Q: The target is thioredoxin from Cytophagales, possibly just one domain of it: MPSEKNEGTSEVPAGMSQDEFQKLIASTQPVLIDFFAPWCAPCKQMAPTLEKLTKEYAGKATIKTINYDDNKALARSLQVDEIPVFLLYKNGMLLWRGMGLMPEKEFREVIDGAL

The starting nanobody, numbered sequentially along its chain, is: QVQLVESGGGLVQAGGSLRLSCGASGTTLNISDGGWYRQASGKQRELVASISLGGKTKYADSVKGRFTISRDNAKNTVYLQMNSLKPEDTAVYYCKALMFEGVTQDTYWGQGTQVTVSS

Backbone model:
């Protein structure tokens, strides 16, 4: 489908609202939040791992990638000052925070510890 | 007010066993990382064992093979199984936990439980 972009600007996607974020992390299943941006080389390195885990944990946990540039206010409220940053939530409560390149095994361990 | 509560300490003969438990009261916060420290009379507090959210463990050399740290995340509780106890294990044992309040991670300590191993 053709884009609805206006002349002179890229389409500006809306960021995730605080209400949407709160509903997401309120899940009784673990939710791993991934702050990412296309310009972030370490984020791109992690993408295949996160895609694999998303499929593997389907039905048991949610992995949600959030564009850092589109969500600056949310990122600030979560004290995310650099990327990639990973936040593991369950029942609205933060359980674990990771930063930078992370081994796949560590993601598995923290997600499994929260099941 | 958040408080960590240790239980399971006491007096035991050398070679015996004790199981320490640590739970959080006054909170709905979950233990992220947990651990046990001990302090013998006249000595500095030392790490005995630690356990991450994902179950990774670390032990002091002096307790490897005799002590086992574990956790039950559904009960928000950390355990220390102490086997083959020696008089040198006599100390006050302290629970330590890391918890997130919002996005801030804080360290909490228990008040300690006495373990005395008689020869």
């Amino acid at each position: 489908m053709p884009s609805e972009k206006n002349e002179g600007t890229s389409e500006v996607p809306a960021g995730m609202s605080q209400d949407e974020f709160q509903k997401l992390i309120a899940s009784t299943q673990p939710v791993l939040i991934d702050f990412f941006a296309p310009w972030c080389a370490p984020c791109k390195q992690m993408a295949p791992t996160l895609e694999k885990l998303t499929k593997e944990y389907a039905g048991k946990a949610t992995i949600k990638t959030i564009n850092y540039d589109d969500n600056k206010a949310l990122a600030r409220s979560l004290q995310v000052d650099e990327i990639p940053v990973f936040l593991l939530y369950k029942n609205g409560m933060l359980l674990w925070r990771g930063m930078g390149l992370m081994p796949e095994k560590e993601f598995r361990e923290v997600i499994d510890g929260a099941l | 007010q958040v408080q960590l509560v240790e239980s399971g300490g006491g007096l035991v003969q050398a070679g015996g066993s004790l199981r320490l438990s640590c739970g959080a009261s006054g909170t709905t916060l979950n233990i992220s990382d947990g651990g046990w420290y001990r302090q013998a009379s006249g000595k500095q507090r030392e790490l005995v064992a630690s356990i991450s959210l994902g179950g990774k463990t670390k032990y002091a050399d002096s307790v490897k093979g005799r002590f086992t740290i574990s956790r039950d995340n559904a009960k928000n509780t950390v355990y220390l199984q102490m086997n083959s106890l020696k008089p040198e294990d006599t100390a006050v044992y302290y629970c330590k936990a890391l918890m997130f309040e919002g996005v801030t991670q804080d360290t909490y300590w228990g008040q300690g439980t006495q373990v005395t191993v008689s020869s």

A: All structures and binding outcomes here are computed by a model, with none measured experimentally.

Q: The first step is G55R in the binder's CDR2, where the glycine has no lasting contact with the target. What happens?

A: Predicted binding is essentially unchanged. The arginine only grazes target D112 and G113, apparently too lightly to matter. The starting design remains the reference, the design each step builds on and is compared with.

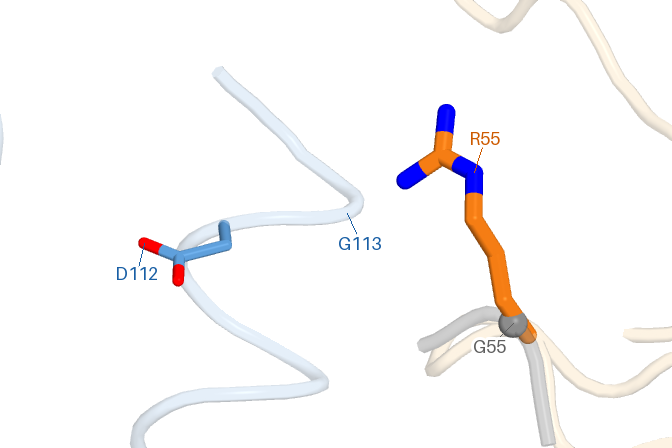
G55R near target D112 and G113, with the old side chain gray, the new one orange and target residues blue. Here and below, any dashes link polar atoms that lie close in one sampled model; the text counts only contacts that most of the models share.

Q: Next is L29D+G54N+K56R. In CDR1, L29 rests against target M93. In CDR2, G54 brushes target E109 and V110, and K56 forms a salt bridge with that glutamate.

A: This is predicted to impair binding severely, and the model cannot place the binder reliably. Aspartate is a poor partner for a greasy methionine, and asparagine may crowd the target helix, but the three replacements cannot be separated. None is kept.

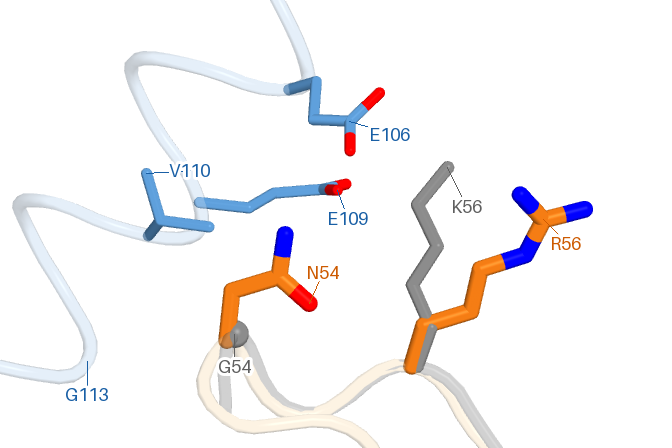
K56R and G54N laid onto the reference pose, near target E106, E109 and V110.

Q: What about N30P in CDR1, where the asparagine lies against target L95?

A: Predicted binding is much stronger. The proline packs against both M93 and L95 of the target, and binder L53 now reaches target W96. A nonpolar ring probably suits this hydrophobic strand better than an amide, and it may also stiffen the loop. This becomes the reference.

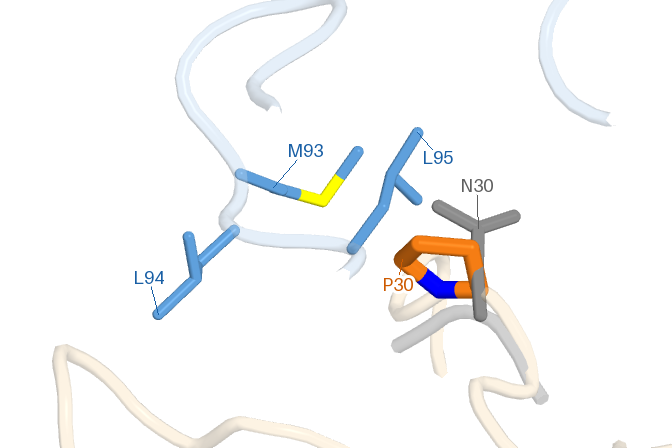
N30P beside target M93, L94 and L95.

Q: Now S32V+F100I+G102V. In CDR1, S32 hydrogen-bonds to the backbone of target L95. In CDR3, F100 lies across target L94, L95, W96 and R97, while G102 skims L94.

A: The variant is far less likely to bind, by the model, and has no dependable pose. It gives up a hydrogen-bonding hydroxyl, a broad aromatic face and a flexible glycine together, and any of those losses could be responsible. The reference stays.

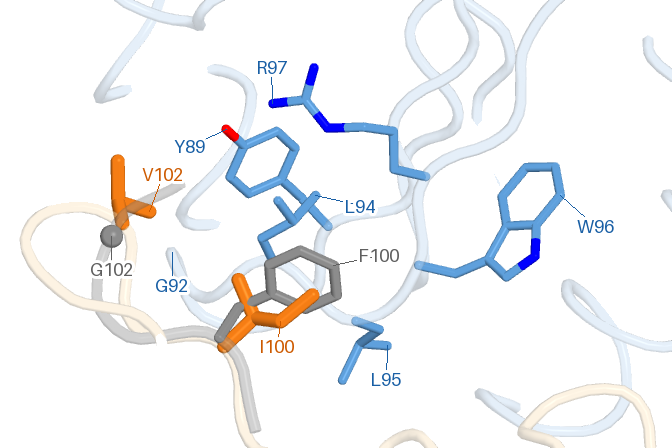
F100I and G102V laid onto the reference pose, near target L94, L95, W96 and R97.

Q: How does L53S fare? This CDR2 leucine sits against target L95 and W96.

A: Predicted binding is much weaker, with no trustworthy placement, so the leucine stays. Since this replacement comes alone, it shows that position 53 matters. A small polar serine presumably leaves the target's hydrophobic side chains uncovered.

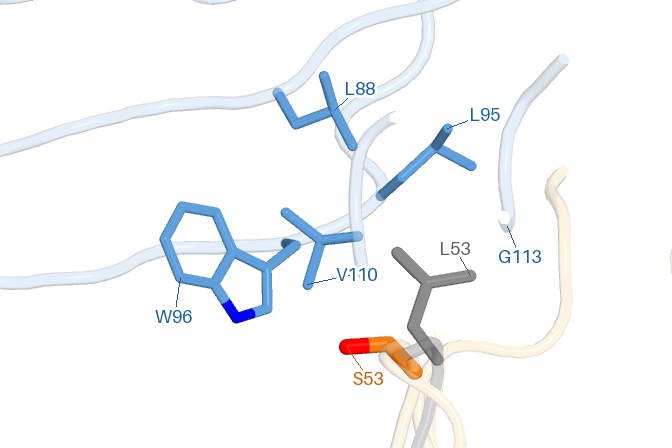
L53S laid onto the reference pose, facing target L88, L95, W96 and V110.

Q: Then L53Y+G54D+T104I. L53 again starts against target L95 and W96, G54 grazes target E109 and V110, and T104 in CDR3 just reaches target Q79.

A: The set is predicted to impair binding greatly and is dropped. No convincing complex emerges. An aspartate at 54 would bring negative charge close to target E109, which is a plausible cause, though the tyrosine and isoleucine could also contribute.

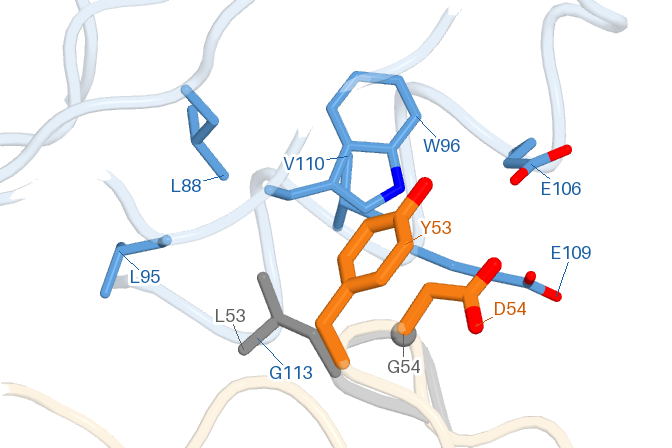
L53Y and G54D laid onto the reference pose, near target L95, W96, E109 and V110.

Q: And L53W alone, replacing that same leucine against target L95 and W96?

A: It is predicted to improve binding. The tryptophan keeps both contacts, adds target L88, V110, G113 and A114, and hydrogen-bonds to the backbone of V110. Its large ring seems to fill the space between the target's strands and helix, with the ring NH well suited to a backbone carbonyl. The reference now carries N30P+L53W.

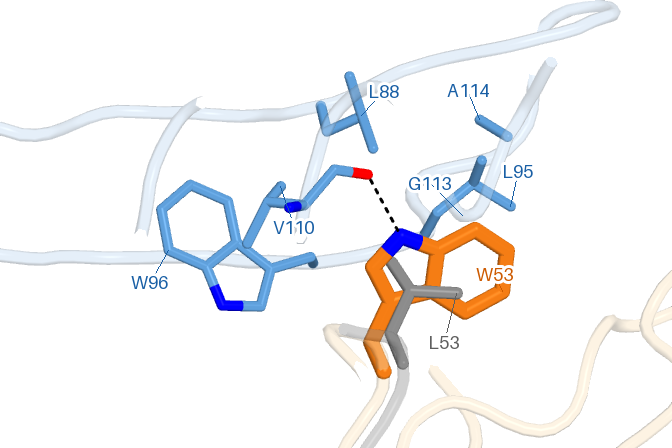
L53W among target L88, L95, W96, V110, G113 and A114.

Q: In CDR3, what does F100E+G102Y+V103L do? F100 covers target L94 through R97, G102 lightly touches L94, and V103 leans on target L78 and Q79.

A: Predicted binding falls sharply, and the model finds no reliable pose. Glutamate would put a charge on a largely hydrophobic stretch, and tyrosine may not fit where glycine was. The blame cannot be assigned to one replacement, and all three are discarded.

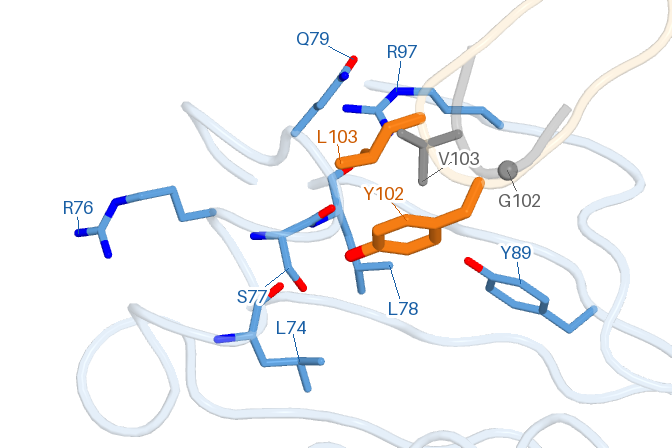
G102Y and V103L laid onto the reference pose, near target L78, Q79, Y89 and R97.

Q: The next step is T28N+K56R+L98E. T28 in CDR1 grazes target M93, K56 now packs against target E106 and forms a salt bridge with it, and L98 in CDR3 has no stable contact.

A: Predicted binding is about the same, so the reference holds. N28 still grazes target M93, R56 keeps the salt bridge with less packing, and E98 makes no steady contact. Either positive side chain seems to serve at 56, which suggests that K56R was not the main problem in L29D+G54N+K56R.

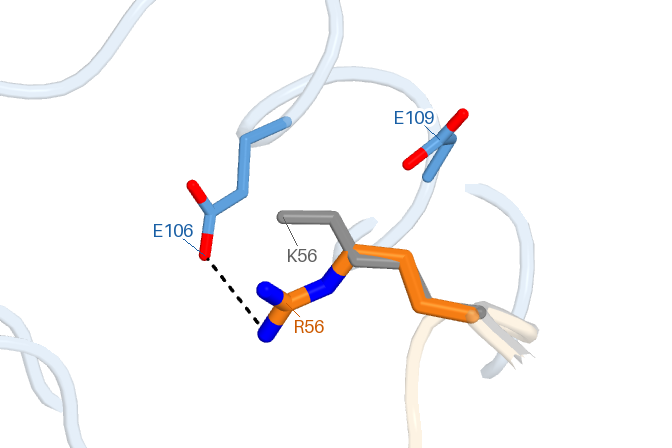
K56R beside target E106 and E109.

Q: What about W53V+G54I+K56Y? W53 nestles between the target's strands and helix, G54 brushes target E109 and V110, and K56 pairs with target E106.

A: By the model, this variant is much less likely to bind, and its placement is uncertain. It shrinks the large ring, adds bulk beside the helix and removes the salt bridge's positive charge. Each could hurt, and none is carried forward.

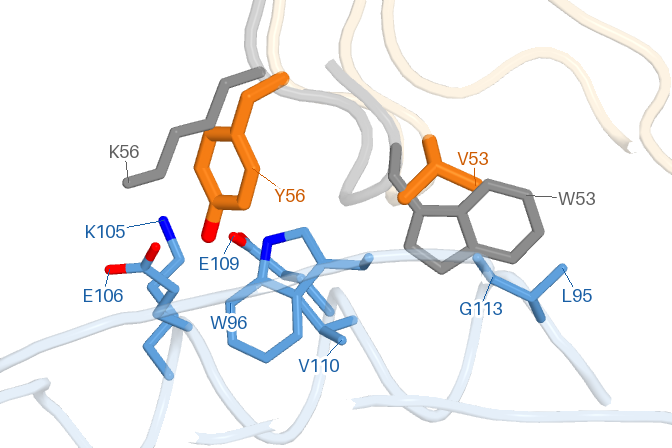
W53V and K56Y laid onto the reference pose, near target L95, W96, E106 and V110.

Q: G55R comes up again, now with P30 and W53 in place. The glycine still has no persistent contact.

A: Again the prediction hardly moves, and the reference is unchanged. The arginine only skims target G113, so position 55 appears to lie at the interface's edge.

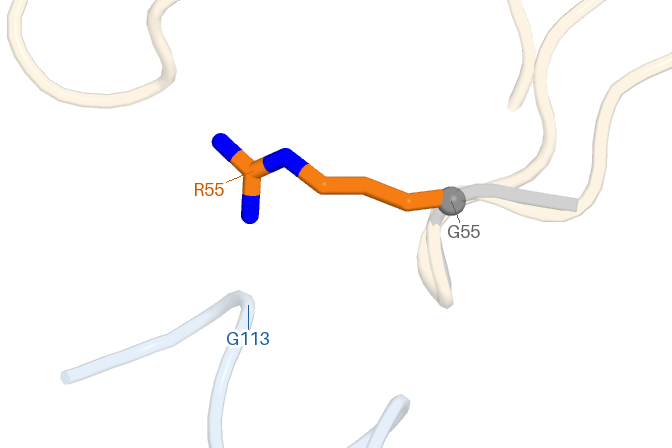
G55R near target G113.

Q: And T28N by itself, where the threonine makes glancing contact with target M93?

A: Predicted binding stays level. The asparagine touches that methionine just as lightly, so swapping one small polar side chain for another seems to matter little here. It is not kept.

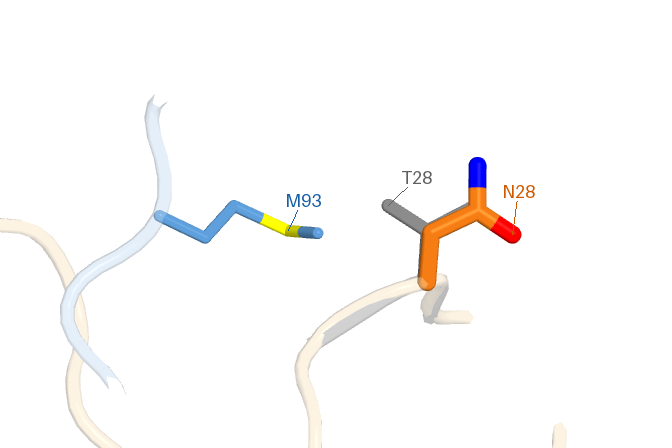
T28N next to target M93.

Q: Now T28V+G55R+D106V. T28 grazes target M93, while neither G55 nor the binder's D106, in CDR3, has a steady contact.

A: Predicted binding is stronger, and all three enter the reference. The contacts do not explain why. V28 and R55 only brush target M93 and G113 respectively, V106 makes no lasting contact, and binder S32 loses its hydrogen bond to target L95. G55R was neutral alone, which points toward the valines or the combination, but neither valine is isolated.

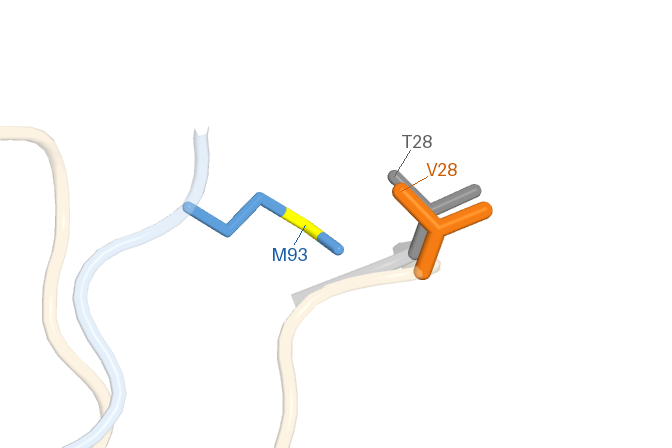
T28V next to target M93.

Q: What follows from L29V+W53Y+F100Y? L29 packs against target M93, W53 spans target L88, L95, W96, V110, G113 and A114, and F100 lies on target L94, L95 and W96.

A: This is predicted to impair binding, so the reference stands. V29 only grazes the methionine. Y53 loses target L88 and A114, and its hydrogen bond goes to the backbone of G113 instead of V110. Y100 keeps the phenylalanine's contacts, so reduced packing at 29 or 53 is the likelier cause. Tyrosine at 53 does permit a pose here, which casts some suspicion on its partners in L53Y+G54D+T104I.

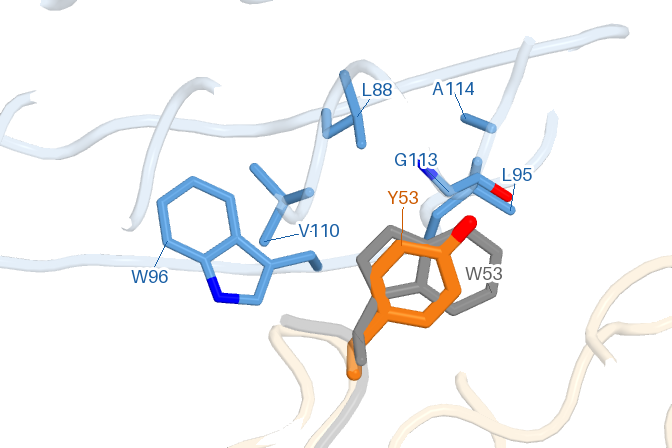
W53Y among target L88, L95, W96, V110, G113 and A114.

Q: How about W53N alone? The tryptophan contacts those same six target residues and hydrogen-bonds to the V110 backbone.

A: Predicted binding is far weaker, with no credible pose, and W53 is retained. Asparagine can donate a hydrogen bond but offers little nonpolar surface. Together with the serine result, this suggests that the site chiefly needs hydrophobic bulk.

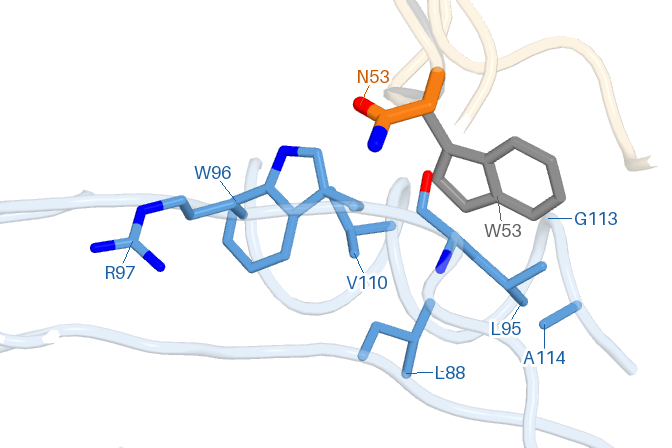
W53N laid onto the reference pose, facing target L88, L95, W96 and V110.

Q: Next is W53G+G102Q+T104N. W53 fills that site between strands and helix, while G102 and T104 lightly touch target L94 and Q79 respectively.

A: The model rates it much less likely to bind and cannot settle on a pose, so it is dropped. Removing the whole side chain at 53 is probably enough to explain this, given the single replacements there. It says little about the two CDR3 changes.

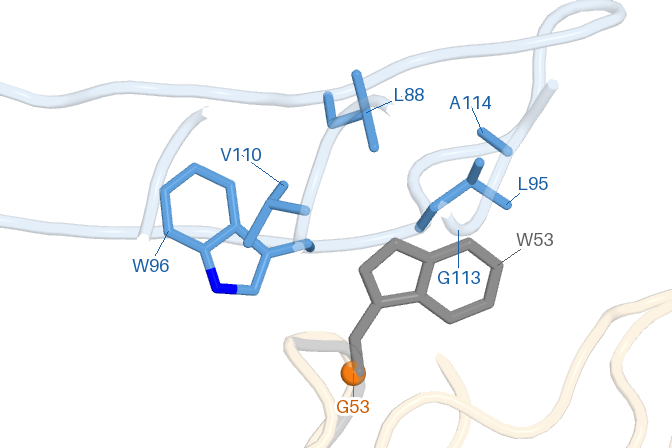
W53G laid onto the reference pose, facing target L88, L95, W96 and V110.

Q: What does S32L do? In the present reference, the serine only just reaches target L95.

A: It is predicted to impair binding heavily. The leucine does pack against target L95, but binder W53 loses its contacts with target L88 and W96. The extra bulk seems to push the tryptophan out of its seat, so one new hydrophobic contact comes at the cost of more valuable ones. Serine stays.

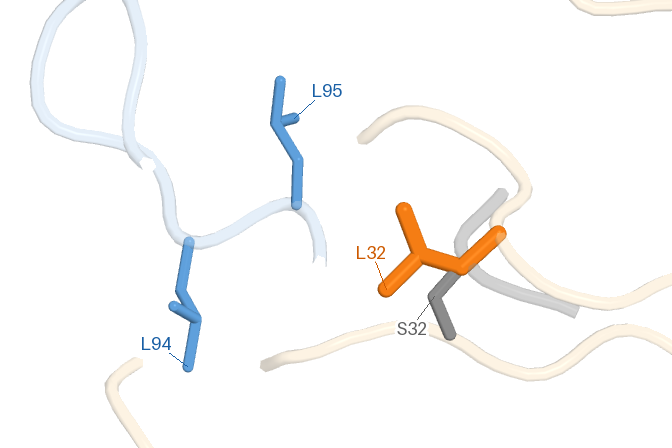
S32L beside target L94 and L95.

Q: And V103I in CDR3, where the valine rests on target L78, Q79 and L94?

A: Predicted binding is much the same. Isoleucine touches the same three residues, so its extra carbon appears to be tolerated without adding anything useful. The reference keeps valine.

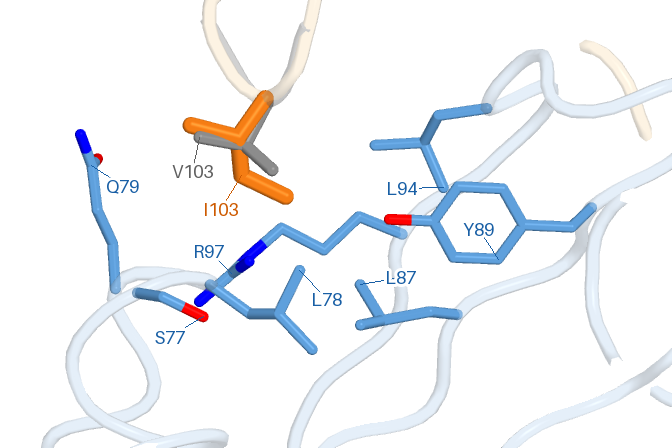
V103I near target L78, Q79 and L94.

Q: Which design comes out best overall?

A: The one carrying T28V+N30P+L53W+G55R+D106V. Its predicted binding is far stronger than that of the starting design, and the model is confident of its interface.

Its sequence is: QVQLVESGGGLVQAGGSLRLSCGASGTVLPISDGGWYRQASGKQRELVASISWGRKTKYADSVKGRFTISRDNAKNTVYLQMNSLKPEDTAVYYCKALMFEGVTQVTYWGQGTQVTVSS

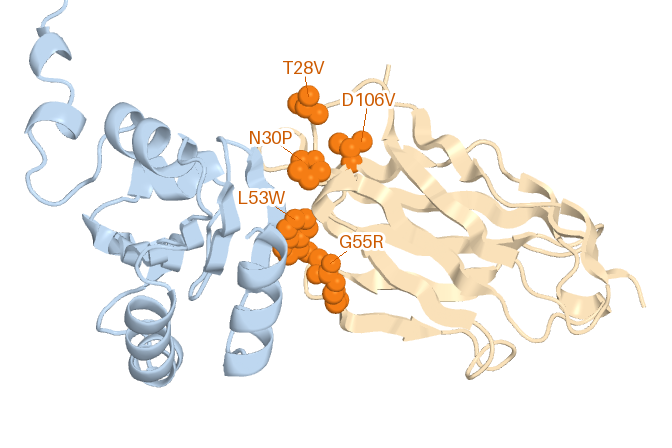
The whole final complex, with the target pale blue, the binder pale orange and the side chains that differ from the start as orange spheres.

Q: What does this target want from a binder?

A: The predictions favor nonpolar cover for the target strand from M93 to W96, and a large hydrophobic group between the strands and the neighboring helix. At binder position 53, tryptophan does best among the residues tried, adding a backbone hydrogen bond to broad packing. Proline at 30 is the other clear single gain, lying against target M93 and L95.

Around these, the modelled interface uses leucine at 29, an aromatic ring at 100, and valine or isoleucine at 103 against target L78, Q79 and L94. Position 56 offers lysine or arginine to target E106, and framework N73 hydrogen-bonds to the backbone of target G113. The support for 29 and 100 comes from contacts and combined replacements, and N73 is never varied. Positions 28, 55 and 106 make little or no contact, although changing them together helps in the model.

The predictions argue most clearly against a small polar residue at 53 and against bulk at 32. Keeping glycine at 54 and 102, and keeping acidic side chains away from 29 and 100, also looks prudent, though those positions receive such changes only alongside other replacements.